The surface this binder covers is a stretch of β-strands and adjoining loops, with a helix to one side, on a TonB C-terminal domain-containing protein from Sediminicola sp. YIK13. All structures and effects on binding described here come from computational prediction, with none measured at the bench.

Target sequence: MKFKYLLLYTTMAAIFLLASCKEKKNDEKSNDQVELKREFSNKNMVPLIENCESDPTLSCLQNTISDIILEEAKKRKVSLINDTLQVEILVKYDGSTSILKNKTSNPLLEKISYDALSSLPEIEPAYTDFQNSYVNMSFSWFIIIQNDVLTNRIKE

Starting binder: MEVFTIEYPKEDLDKKSEYVPPPGEERIVESNGDTYLIKRLEDDDDDDDYVRVRVSKLRLKDEDDD

Structure prediction before any mutation:
Amino acid sequence: MKFKYLLLYTTMAAIFLLASCKEKKNDEKSNDQVELKREFSNKNMVPLIENCESDPTLSCLQNTISDIILEEAKKRKVSLINDTLQVEILVKYDGSTSILKNKTSNPLLEKISYDALSSLPEIEPAYTDFQNSYVNMSFSWFIIIQNDVLTNRIKE
Amino acid sequence: MEVFTIEYPKEDLDKKSEYVPPPGEERIVESNGDTYLIKRLEDDDDDDDYVRVRVSKLRLKDEDDD
């Protein structure tokens, strides 16, 4: 009995020490995905979506999101003859996104873009060296679609 | 030239004051060989919990790369 309790006590002490290690993990609520955050691969001052790993530019990000919206319209078989959409997105330091602007005179496109923007793939936040941290960053652009084709791809 | 908007929660301003100039003012910051112009944007009534700054990268980047 006593030796087994000694082992249990040692185990409890180890768990308590693990709680101290977890305290290191916990104090990272600043890094709540602490273990996660250290592995963000993005080191650029532009949020990163996986399609842009080899070209981490704002233009690649914006064009990729524009393509996602257009693909959603195609999936819903909605013809976009001459449409303009103004979008503004906020990517927070934890990778979550918010739609700050989604403006068009075509209500079908408005719904399509809202749904597509609400379910974007994971986007890594922008990193800034001068704060040594990830930051909340927003950006806006226009998307022009004529005959179901993007006609204003942003050039880089 | 790339231009971005960064938002800082107002509750964190004391810790971020060196990156957030007073209203109407600009600040130049150098980081990792690049120079940035930081300009404080006007506060928006609809988003009173945050302060926004616009960051523009100045053209000093010749070398750069990483």
């Amino acid at each position: 009995m006593k030796f087994k309790y000694l082992l249990l006590y040692t185990t409890m002490a180890a768990i308590f020490l693990l709680a101290s290690c977890k305290e290191k993990k916990n104090d990272e609520k600043s890094n709540d995905q602490v273990e996660l955050k250290r592995e963000f691969s993005n080191k650029n001052m532009v949020p990163l979506i996986e399609n842009c790993e080899s070209d981490p530019t704002l233009s690649c990000l914006q064009n990729t999101i524009s393509d996602i919206i257009l693909e959603e319209a195609k999936k819903r078989k909605v013809s976009l003859i001459n449409d303009t959409l103004q979008v503004e997105i906020l990517v927070k330091y934890d990778g979550s996104t918010s739609i700050l602007k989604n403006k068009t005179s075509n209500p079908l496109l408005e719904k399509i873009s809202y749904d597509a923007l609400s379910s974007l793939p994971e986007i890594e936040p922008a990193y800034t060296d001068f704060q040594n941290s990830y930051v909340n960053m927003s950006f806006s652009w226009f998307i022009i679609i004529q005959n179901d084709v993007l006609t204003n791809r942003i050039k880089e | 030239m790339e231009v971005f908007t960064i938002e800082y929660p107002k509750e964190d301003l004391d810790k971020k004051s060196e990156y957030v100039p007073p209203p109407g003012e600009e600040r130049i910051v150098e980081s990792n060989g690049d120079t940035y112009l930081i300009k404080r944007l006007e506060d928006d009534d609809d988003d009173d919990d945050y302060v926004r700054v616009r960051v523009s990268k100045l053209r000093l980047k010749d070398e750069d790369d990483d």

Each step is compared with the baseline, the best design up to that point. At first this is the starting binder, which the model cannot place on the target with confidence.

If Thr5Glu is made in the binder's first strand, the binder is predicted to bind worse. Neither version has a reliable placement, so contacts cannot explain the loss.

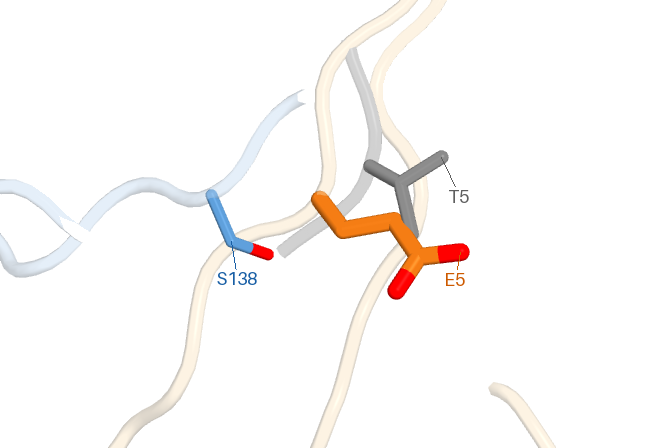
Thr5Glu is shown with target Ser138; in close-ups the old side chain is gray, the new one orange and the target's residues blue. In every panel, a dashed line is a polar contact in that particular model; the text follows the consensus of the predictions, so the two can differ.

Phe4Tyr with Glu7Gln, both in the same strand, has no predicted effect. Adding a hydroxyl and removing a charge leaves the binding mode unresolved.

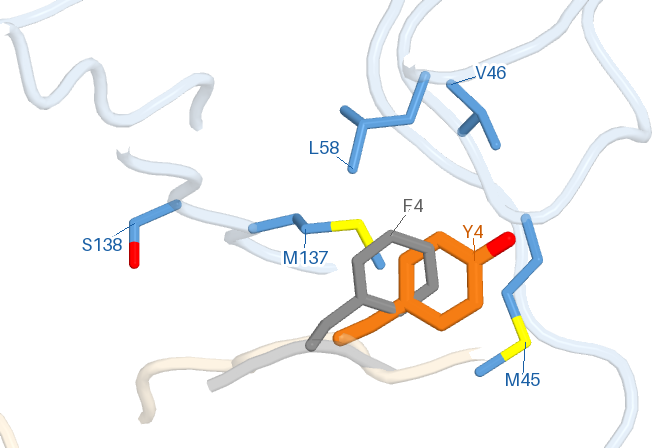
Phe4Tyr is shown with target Met45, Val46, Leu58 and Met137.

The Glu2Arg mutation spares predicted affinity. This charge reversal in the binder's N-terminal loop brings no dependable pose.

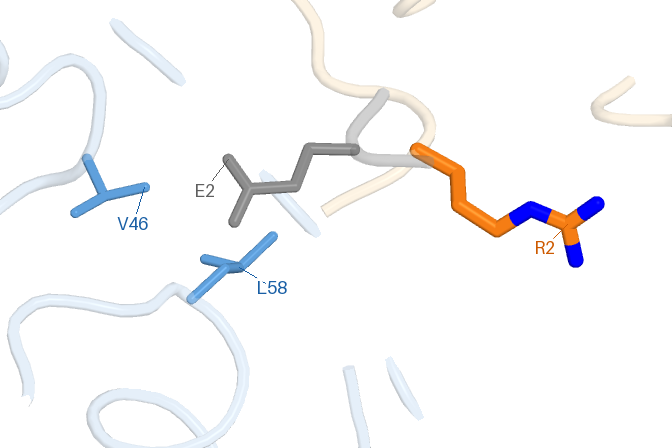
Glu2Arg is shown with target Val46 and Leu58.

With Ser31Val in its second strand, the binder is expected to bind about equally well. Its position on the target stays uncertain.

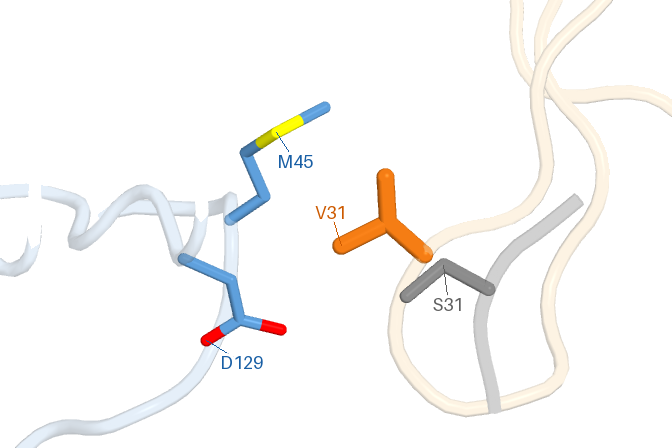
Ser31Val is shown with target Met45 and Asp129.

For Lys16Arg, in the first helix, the computed effect is neutral. One positive side chain replaces another, the pose remains undefined, and the starting binder is still the baseline.

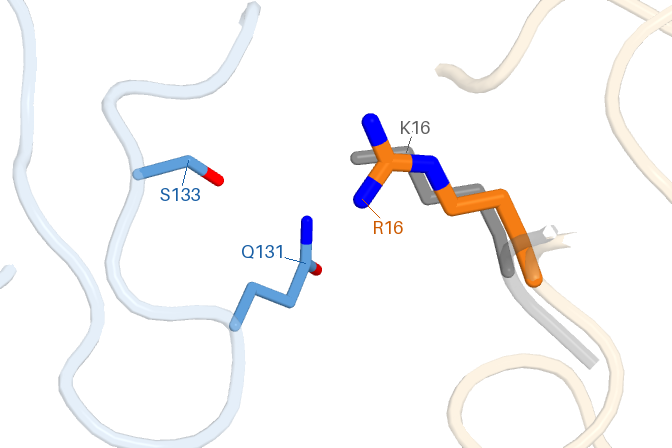
Lys16Arg is shown with target Gln131 and Ser133.

The Glu7Gln mutation on its own greatly boosts predicted affinity and becomes the baseline. A defined complex appears, in which Gln7 rests against target Leu90, hydrogen-bonds to Ser138 and pairs its backbone with that of Asn136. Binder Thr5 pairs likewise with Ser138, so the first strand runs along a target strand. A neutral amide probably suits this site because it can both donate and accept hydrogen bonds without setting a charge beside leucine. The same mutation gained nothing alongside Phe4Tyr, which suggests that tyrosine at position 4 cancels the benefit.

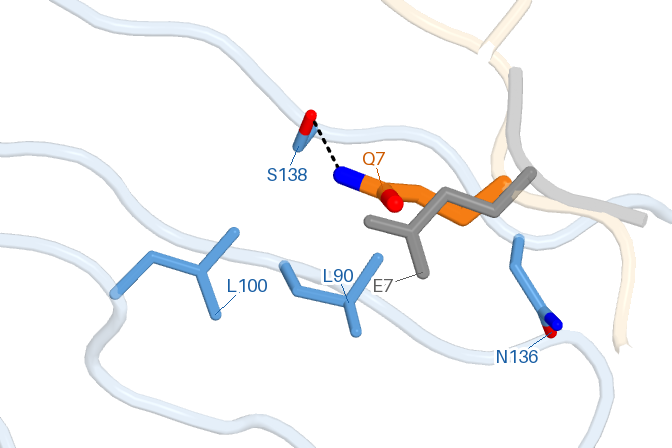
Glu7Gln is shown with target Leu90, Leu100, Asn136 and Ser138.

If Thr5Ile is made, modelled binding stays about the same, and the baseline stands. Both residues are β-branched and keep the backbone bond to target Ser138. Elsewhere the changes may offset one another: binder Arg52 gains a salt bridge to target Glu88, but binder Asp34 nears the like-charged target Asp129, and contacts with target Leu58 disappear.

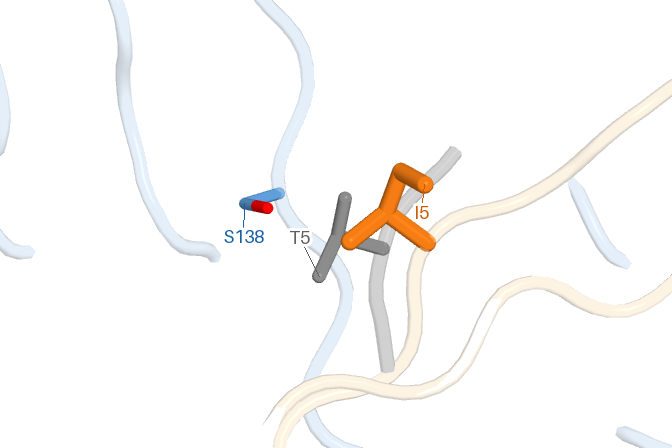
Thr5Ile is shown with target Ser138.

Ser17Asn, Tyr19Ala and Ser31Val together are predicted to be strongly unfavorable. The complex loses its defined pose. In the baseline, the helix residue Tyr19 lies against target Phe130 and Gln131, while Ser31 touches Phe130 and hydrogen-bonds to the Asp129 backbone; Ser17 has no lasting contact. Removing the ring or the hydroxyl could loosen the hold on this target loop, but the effects cannot be separated.

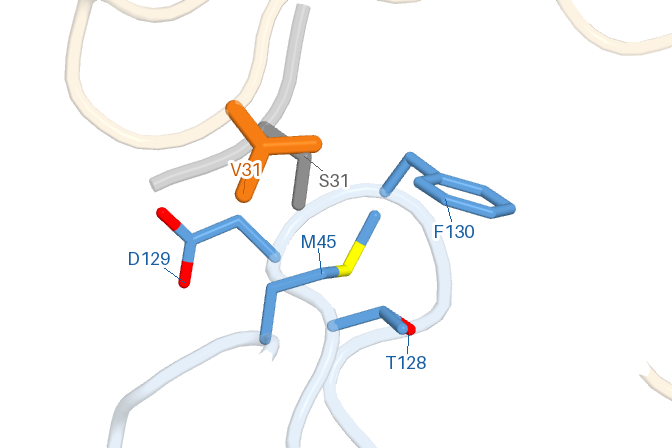
Ser31Val is shown with target Met45, Thr128, Asp129 and Phe130.

The combination of Thr5Ile, Asp14Ser and Val55Trp raises predicted affinity, and all three are carried forward. In the binder's fourth strand, Val55 only grazes target Met45, whereas Trp55 lies against both Met45 and Phe130. The pose shifts, bringing binder Ser31 and Asn32 onto Met45 and taking Gln7 off Leu90. Ile5 keeps its backbone bond, and the helix position 14 has no persistent contact in either form. A broad indole spanning two hydrophobic side chains is a plausible source of the gain, though Val55Trp is not tested alone.

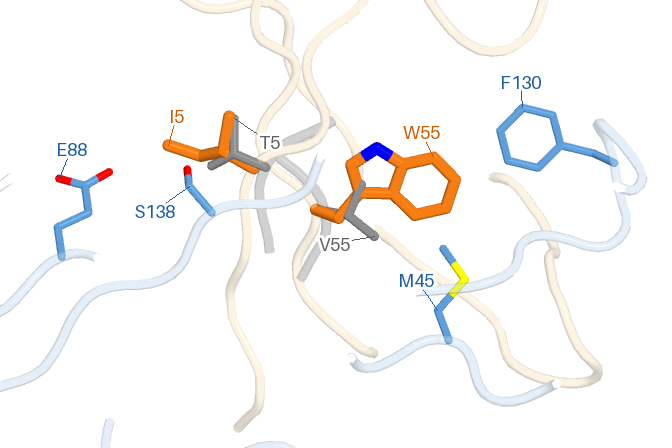
Thr5Ile and Val55Trp are shown with target Met45, Glu88, Phe130 and Ser138.

With Glu11Ala and Asn32His, the binder is expected to bind better, and this pair enters the baseline. Position 11, in the helix, makes no regular contact before or after. The loop residue Asn32 touches target Met45 and Asp129 and hydrogen-bonds to the backbones of Lys43, Tyr127 and Asp129. His32 gives up the Lys43 bond, keeps the others and extends its packing to Asn44, Tyr127 and Thr128. As the pose adjusts, binder Tyr8 and Tyr19 also reach target Gln131. The imidazole may fill the space between two target loops better while remaining polar, although Ala11 could share the credit.

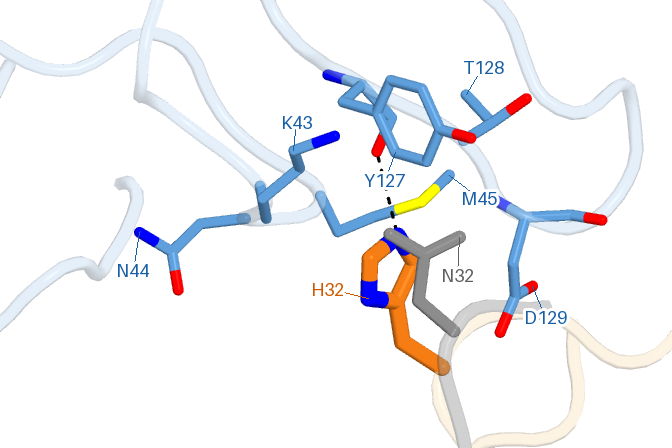
Asn32His is shown with target Lys43, Asn44, Met45, Tyr127, Thr128 and Asp129.

For Pro9Tyr, Tyr19Ala and Ser31Val, the computed effect is highly unfavorable. Ala19 still touches target Phe130 but no longer reaches Gln131. Val31 keeps Met45 and adds Phe130, but cannot make the serine's hydrogen bond to Asp129. Position 9, in the first strand, stays clear of the target, yet the pose moves and neighboring Tyr8 loses its bond to Gln131. Any of the three could be responsible.

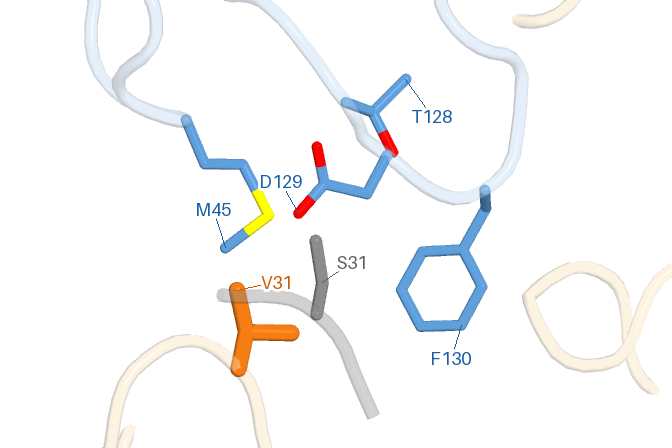
Ser31Val is shown with target Met45, Thr128, Asp129 and Phe130.

The Pro9Tyr, Ser17Asn and Ile38Val mutations severely compromise predicted affinity. The model can no longer settle on a pose. None of the original residues, including Ile38 in the third strand, has a sustained target contact, so the cause may lie in the binder's own shape.

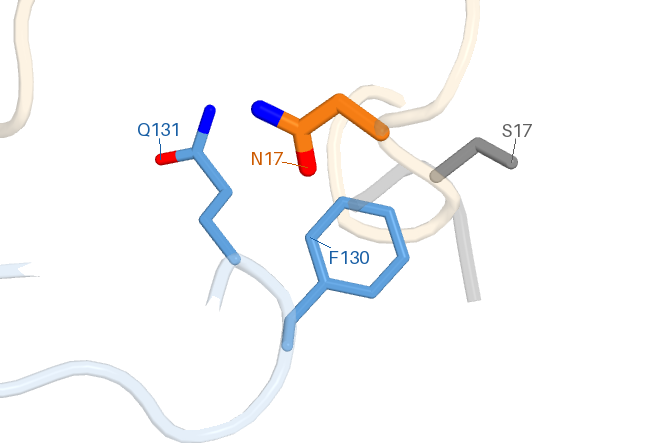
Ser17Asn is shown with target Phe130 and Gln131.

If Pro9Tyr alone is made, the binder is predicted to bind far worse. Neither side chain engages the target consistently, but the pose shifts and three first-strand contacts vanish: Phe4 with target Met45, Ile6 with Met137, and the Tyr8 hydrogen bond to Gln131. Proline restricts the backbone and may hold this strand in its binding geometry. This mutation could by itself account for the two preceding losses, so they say little about its companions.

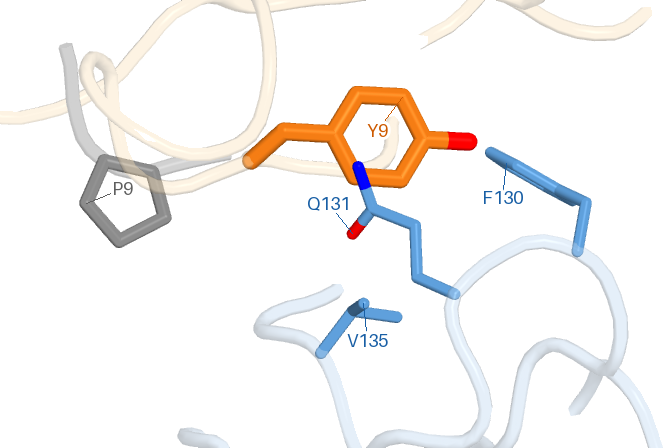
Pro9Tyr is shown with target Phe130, Gln131 and Val135.

Pro9Tyr with Ala11Lys and Ser17Asn is modelled as strongly unfavorable. Here Tyr9 does touch and hydrogen-bond to target Gln131, while positions 11 and 17 still lack stable contacts. The first strand rearranges, however: Ile6 pairs with target Ser138, and Phe4 leaves both Met45 and Met137. The new hydrogen bond apparently cannot make up for the displaced strand.

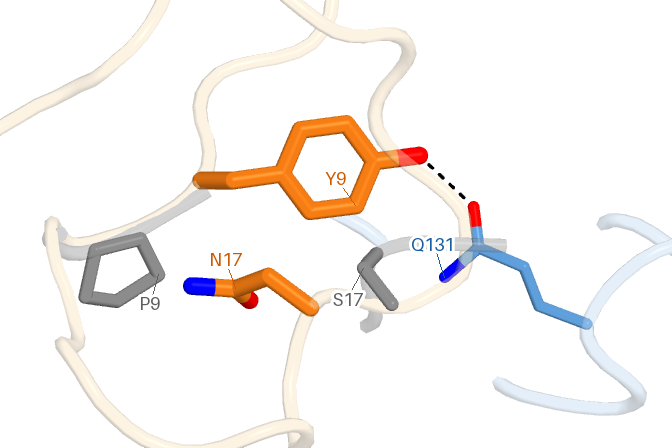
Pro9Tyr and Ser17Asn are shown with target Gln131.

The Ile5Gln, Ile6Leu and Tyr19Leu mutations sharply lower predicted affinity. Gln5 retains the backbone bond to target Ser138, and Leu6 meets Val135 and Met137 as isoleucine does. Leu19 keeps Phe130 but loses Gln131, which binder Tyr8 also releases. A weaker hold on that loop may be the cause, as may the loss of two β-branched residues that favor a strand.

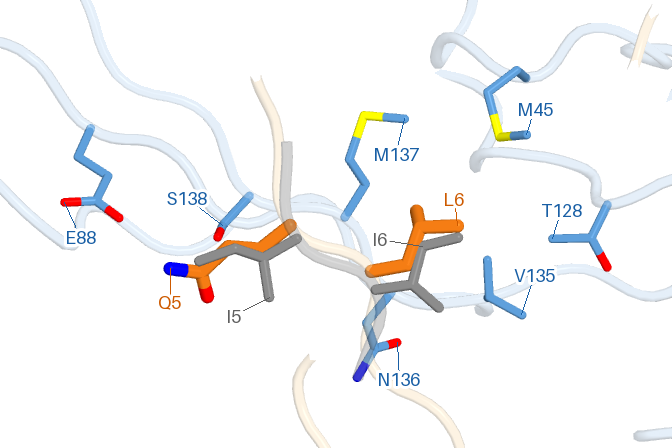
Ile5Gln and Ile6Leu are shown with target Val135, Asn136, Met137 and Ser138.

With Ile5Glu and His32Asp, the binder is expected to bind much worse. Glu5 preserves the backbone bond to target Ser138, but Asp32 forfeits the histidine's whole network and merely brushes Lys43 in a shifted pose. Repulsion from target Asp129 is a reasonable explanation. Glutamate at position 5 may contribute too, since it also fares worse in the starting binder.

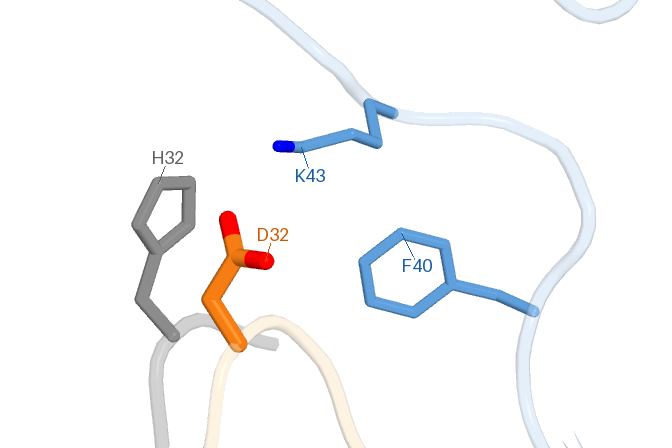
His32Asp is shown with target Phe40 and Lys43.

The best design carries Thr5Ile, Glu7Gln, Glu11Ala, Asp14Ser, Asn32His and Val55Trp. It is predicted to bind far better than the starting binder, with a confidently modelled interface.

Final binder: MEVFIIQYPKADLSKKSEYVPPPGEERIVESHGDTYLIKRLEDDDDDDDYVRVRWSKLRLKDEDDD

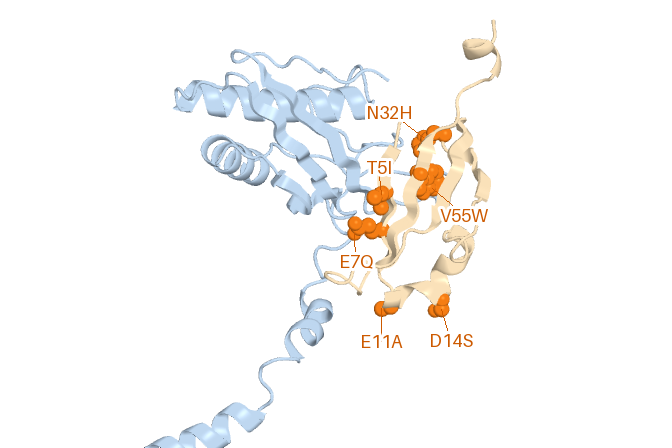
The whole final complex is shown with the target pale blue, the binder pale orange and the side chains that differ from the start as orange spheres.

For this target, the predictions favor a binder strand that pairs with Asn136 and Ser138, with neutral glutamine at binder position 7 and β-branched threonine or isoleucine at 5. Hydrophobic Phe4 and Ile6 on that strand cover target Met45, Val135 and Met137, while Pro9 appears to support the arrangement indirectly. The best-scoring combination also sets a large aromatic, Trp55, against target Met45 and Phe130, and Tyr8 and Tyr19 against Gln131. Near target Tyr127 and Asp129, it uses side chains that can both pack and hydrogen-bond, Ser31 and His32.

The predictions argue most directly against tyrosine at binder position 9 and glutamate at 5 or 7, and probably against tyrosine at 4. Aspartate at 32, a smaller residue at 19 and valine at 31 also warrant caution, though their predicted losses occur only alongside other mutations.